# Reading the interface of a minibinder and a DUF721 protein

Target, a DUF721 domain-containing protein from Porphyromonadaceae: MKQSETVKLGEAIASLWDEDPDMYEQLLVHRMMGYLPEVLGNLYRWVVEIRFDEGVLRLRVSSSAVCQELNLRLRELREQINRQLHAELVRVIQVYV

Starting minibinder, 63 residues: DEKEINGALSKMSKAFYKRVLKQIKEVEKEIKEMEEESEEKEFLEEILESLKSLVAIYLRQHQ

Predicted starting complex, target first:
Amino acid sequence: MKQSETVKLGEAIASLWDEDPDMYEQLLVHRMMGYLPEVLGNLYRWVVEIRFDEGVLRLRVSSSAVCQELNLRLRELREQINRQLHAELVRVIQVYV
Amino acid sequence: DEKEINGALSKMSKAFYKRVLKQIKEVEKEIKEMEEESEEKEFLEEILESLKSLVAIYLRQHQ
């Protein structure tokens, strides 16, 4: 509804972060994994490995064409993921074969 | 068929698992105190579901 409700959601997540940053990050990574099919759409079916460490999301894909396509959209994908998470989890996305 | 896509989550310690259980209780309490359906309540219910999923992952890791 209003900007104040968005702030309340952010504050709830920040509270989890303050008490247990490791748990908060693993929760966010888990939720990110659930959003990837929607974010990547049809291209998700070529993703064969997903790794995340220290803000870097690494996607190994089975198609050079998909790799090339995803590499043109890295900023957009990062922003979409973080928007759905209501958090700045992903700093960098790397896509490779 | 499941892909080898679960490499993003590290193996969870017992101490972390106990903290997840604690957080589940706190989120459940918060949801119960909310009188009306709202966007905030729905978000907390989504968080609760995610926390429960972490419990399931822990148990699978420690079979």

The target's helices offer nonpolar side chains (L9, I13, L16, W17, M23, L27) alongside polar ones (E19, D20, H30, R31), and a strand spans its residues 48–52. The binder meets this site with two helices and an N-terminal loop. All structures and binding effects here are computed, not measured.

Target residues are always marked as such, and all others are the binder's. Each variant is built from and compared with the template, the best design so far.

## Both helices and the loop

What does E26K do in helix 1?

Prediction: A large predicted gain. E26 has no stable partner, whereas lysine forms a salt bridge with target E19 and hydrogen-bonds to the backbone of target L16. A positive hydrogen-bond donor probably suits this acidic edge better. E26K joins the template.

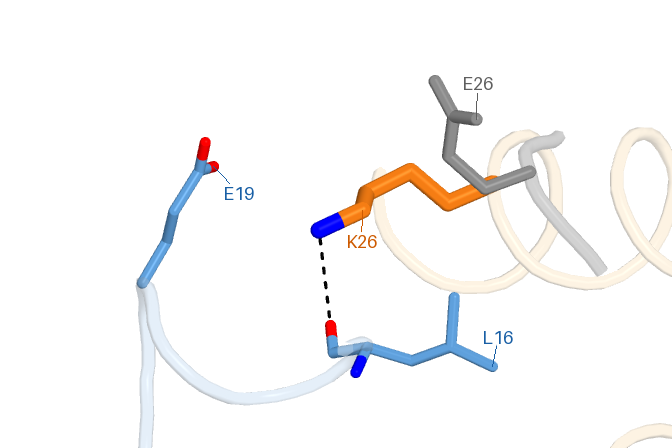
E26K beside target L16 and E19, with the old side chain gray, the new one orange and target residues blue. Throughout, dashed lines are the polar contacts of just the one model drawn; the discussion ignores those that don't recur across predictions.

How does E4G+E40D+I47T fare?

Prediction: A much poorer predicted binder. In helix 2, I47 rests against target W17, L27 and R31, while the smaller threonine only grazes the surface. Residue 40 moves from target L9 to target K8, and loop residue 4 stays peripheral. Lost nonpolar packing is a plausible cause, though no replacement is isolated.

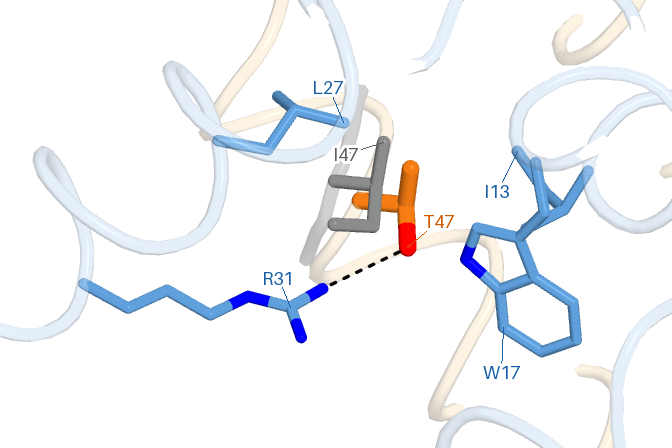
I47T with target I13, W17, L27 and R31.

What follows from L9Y in the loop?

Prediction: Essentially no predicted change. Leucine only brushes target M33, and tyrosine only brushes target H30 and M33, so little seems to be at stake. The template keeps L9.

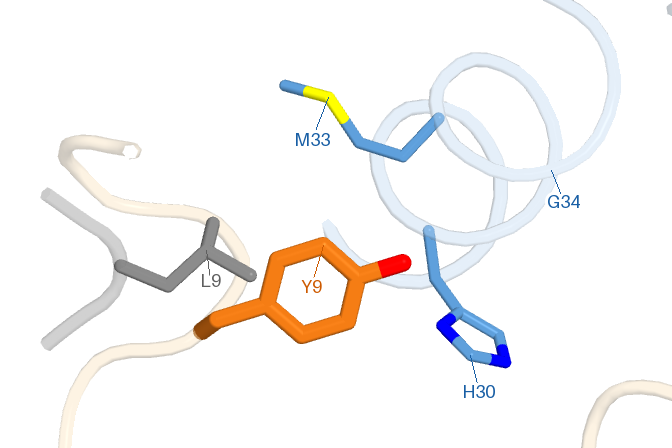
L9Y with target H30, M33 and G34.

What does F43E do in helix 2?

Prediction: It is expected to hurt greatly. Phenylalanine lies against target L9, I13 and H86. Glutamate loses target L9 and forms a salt bridge with target R31, which loses its hydrogen bond to binder S50. The new charge pair apparently cannot make up for a nonpolar side chain.

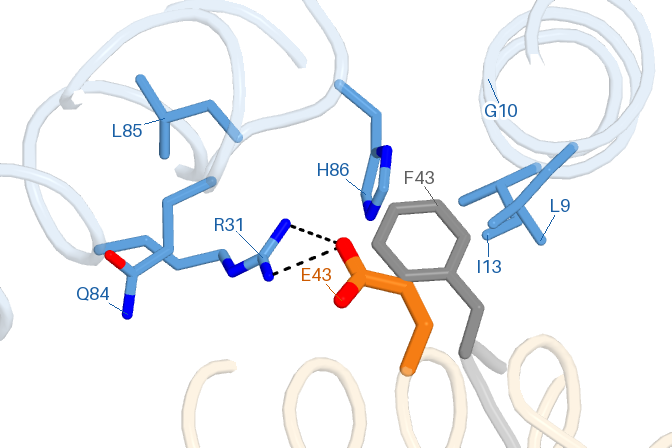
F43E with target L9, I13, R31 and H86.

How does L44F+E46D+L51V compare?

Prediction: A large predicted loss. In the template, L44 contacts target I13 and L16, E46 pairs with target R31, and L51 contacts target L27. The variant cannot be placed reliably, so crowding by phenylalanine and the shorter reach of aspartate and valine remain conjectures.

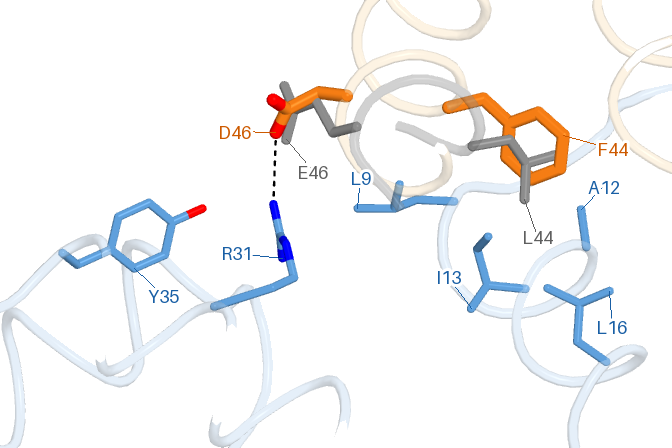
L44F+E46D with target I13, L16 and R31.

What about V20W in helix 1?

Prediction: A much poorer predicted binder. Valine makes no lasting contact, while tryptophan reaches target M23 and L27, and binder K26 loses its salt bridge. The bulky ring may disturb how the helix sits, but the contacts do not clearly explain the loss.

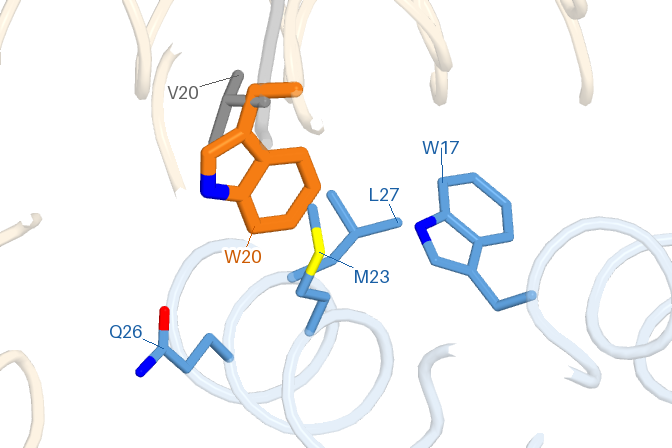
V20W with target W17, M23, Q26 and L27.

What comes of N6K+A8N+I47D?

Prediction: This variant is expected to hurt greatly. The pose shifts. Residue 6, previously marginal, gains backbone hydrogen bonds with target I50 and F52, while residue 8 remains peripheral. D47 touches target I13 in place of isoleucine's usual partners. Charge in a nonpolar patch may outweigh the loop's new bonds.

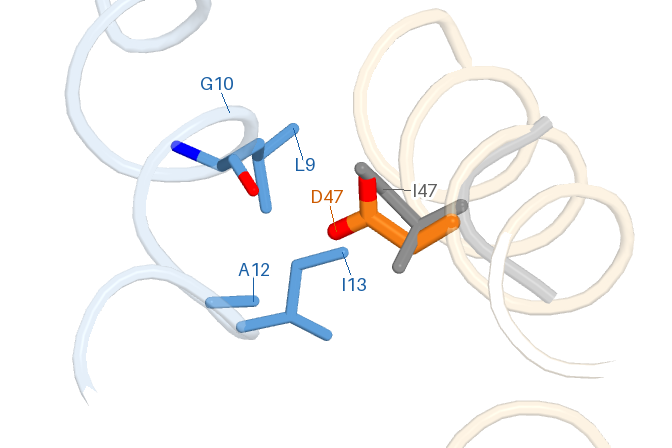
I47D with target L9, A12 and I13, the old binder superimposed on the new pose.

## Around target D20, H30 and R31

What does R19N do in helix 1?

Prediction: A large predicted loss. Both side chains touch target M23, but short, neutral asparagine loses arginine's salt bridge with target D20. This single replacement suggests that the charge pair matters.

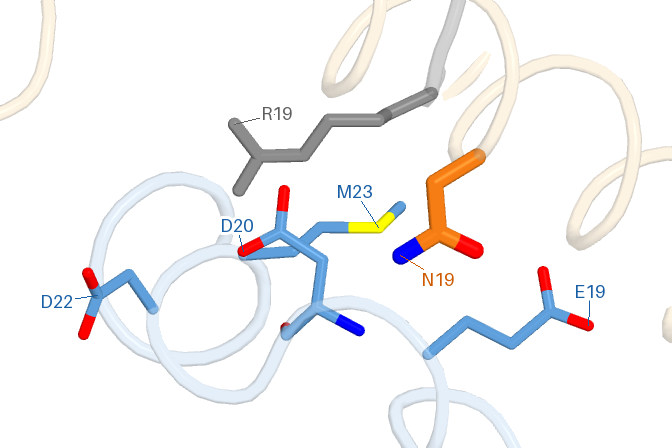
R19N with target E19, D20, D22 and M23.

How does G7K+I47Y+S50W fare?

Prediction: A much poorer predicted binder. In the template, G7 skims target I50, while binder I47 and S50 sit against target R31, the serine through a hydrogen bond as well. No dependable pose emerges for the variant. Two large rings may overfill this stretch of helix 2.

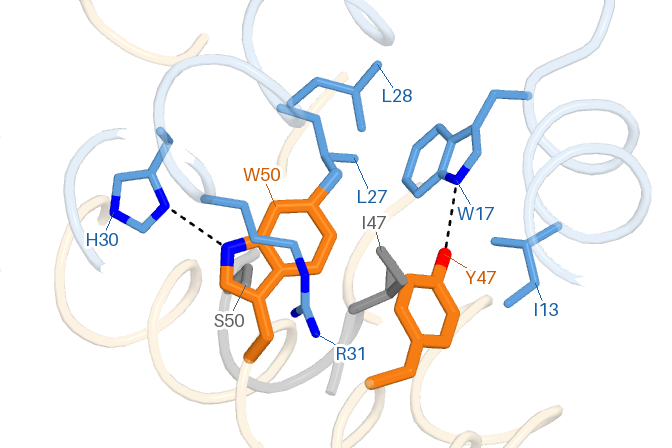
I47Y+S50W with target W17, L27, H30 and R31.

What follows from G7R+Q23K+F43Y?

Prediction: It is expected to hurt. Residue 7 stays marginal, K23 retains glutamine's contacts with target L16, W17 and M23, and Y43 retains phenylalanine's partners. K26 loses its hydrogen bond to target L16, which may contribute, but the cause is unresolved.

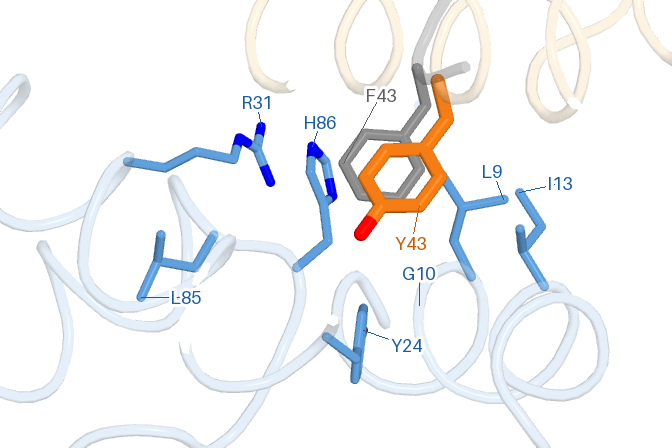
F43Y with target L9, I13, R31 and H86.

What does A8Q do in the loop?

Prediction: Predicted binding is about unchanged. Alanine lightly touches target I50 and R51, and glutamine finds no regular partner, suggesting that this side chain contributes little. The template keeps A8.

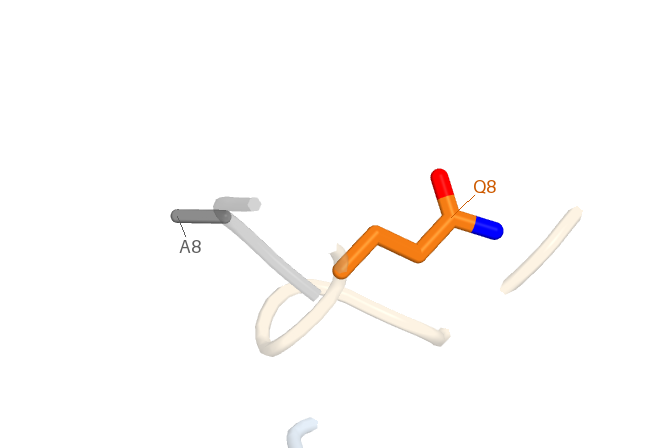
A8Q, the old binder superimposed on the new pose, with no target residue near enough to draw.

How does K26F+L44K+S50N compare?

Prediction: A large predicted loss. Phenylalanine cannot make K26's polar bonds, lysine brings charge where L44 meets target I13 and L16, and asparagine alters a partner of target R31. Any of these could matter, and the variant's pose is too uncertain to show new contacts.

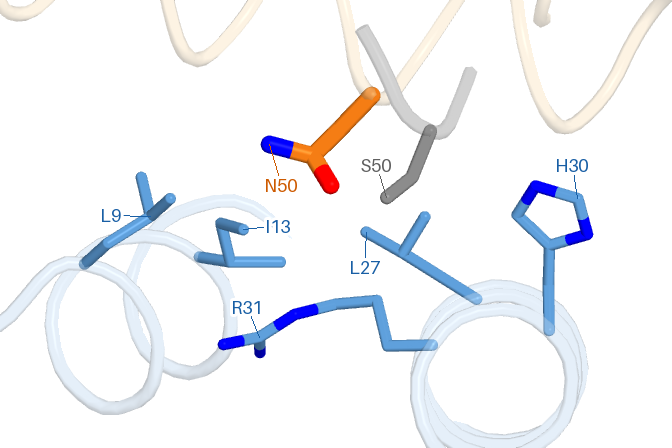
S50N with target L27, H30 and R31.

What about S53N in helix 2?

Prediction: A poorer predicted binder. Serine hydrogen-bonds to target H30, which asparagine merely grazes. Both are polar, so the difference probably lies in geometry.

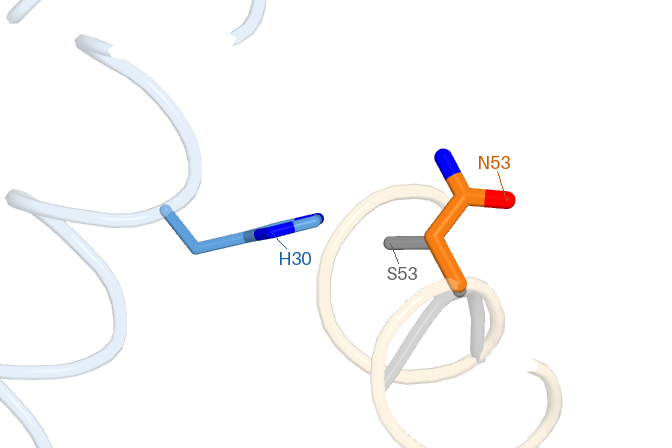
S53N with target H30.

## The loop and the surface around target L16

What comes of G7I+K26I+E30M?

Prediction: It is expected to hurt greatly. I7 gains contact with target M33, but I26 loses lysine's bonds to target L16 and E19, and M30 only skims target L16, where glutamate fits closely. The loss is consistent with the value of K26, without isolating it.

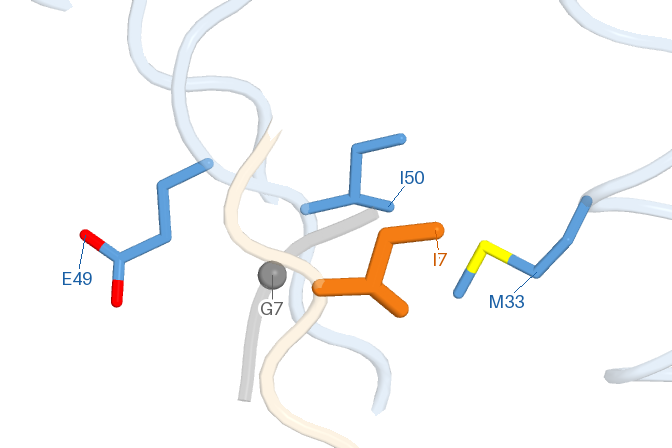
G7I with target M33, E49 and I50.

How does R19H+Q23N+S53E fare?

Prediction: A large predicted loss. H19 lacks the salt bridge with target D20. N23 touches target L16 but loses glutamine's hydrogen bond to it, while E53 keeps a hydrogen bond with target H30. Given R19N, position 19 is a likely contributor.

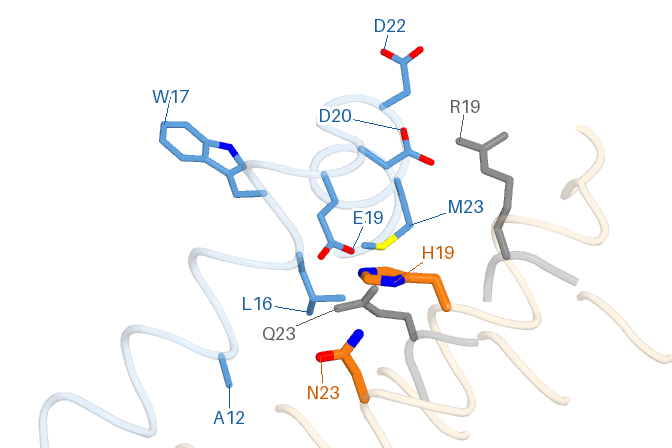
R19H+Q23N with target L16, W17, D20 and M23.

What follows from I5M+F16N+E30V?

Prediction: A much poorer predicted binder. Residue 5 loses target Y44, and residue 30 loses target L16. F16 covers target M23 and Q26, whereas asparagine scarcely reaches the latter. The combined loss of packing is the likely cost.

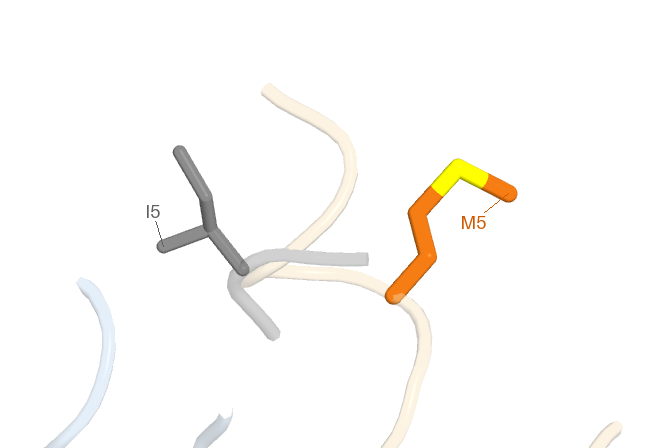
I5M, the old binder superimposed on the new pose, with no target residue near enough to draw.

What does E4D+Q23G+F43L do?

Prediction: A predicted gain. Where E4 only brushes the strand, D4 makes backbone hydrogen bonds with target V48 and I50 and a salt bridge with target R51, despite the like charge of nearby target E49. G23 gives up glutamine's hydrogen bond and packing, while V20 now meets target M23 and binder V27 meets target W17. L43 keeps phenylalanine's partners.

K26 loses its salt bridge, and I47 loses target W17 and L27. Strand pairing and a closer fit of helix 1 may compensate, but no single replacement can be credited. All three join the template.

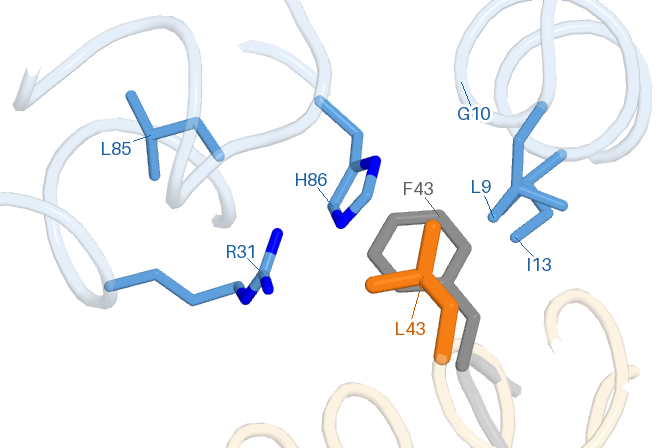
F43L with target L9, I13, R31 and H86.

## The whole interface

The best design carries E4D+Q23G+E26K+F43L. It is a much better predicted binder than the start, with a confidently modelled interface.

Its sequence: DEKDINGALSKMSKAFYKRVLKGIKKVEKEIKEMEEESEEKELLEEILESLKSLVAIYLRQHQ

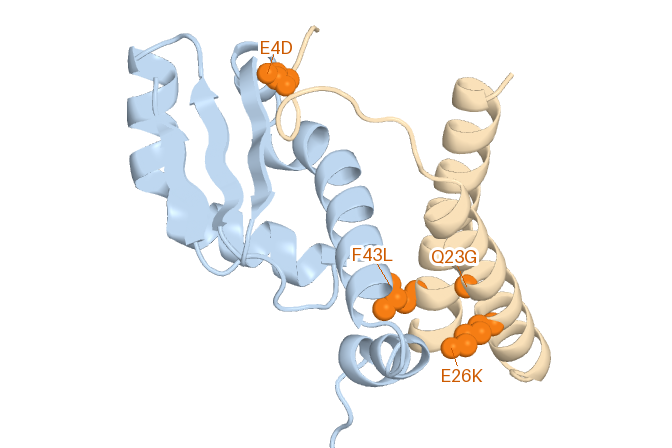
The final complex, with the target pale blue, the binder pale orange and side chains that differ from the start as orange spheres.

In helix 1, the predictions favor positive side chains at the target's acidic edge: R19 pairing with target D20, and K26 donating a hydrogen bond to the backbone of target L16. Single replacements support both positions. F16 and a compact V20 cover target M23.

In helix 2, they favor nonpolar residues at 43, 44, 47 and 51 against target L9, I13 and L27, although only position 43 is tested alone. Beside these, E46 and a small S50 meet target R31, and binder S53 hydrogen-bonds to target H30. In the loop, the favored design pairs the backbone of D4 and N6 with the target strand, while positions 8 and 9 tolerate the single replacements tried.

The predictions disfavor glutamate at 43, tryptophan at 20, asparagine at 53 and loss of positive charge at 19 or 26. Combined variants also argue, less directly, against polar or bulky replacements at 44 and 47.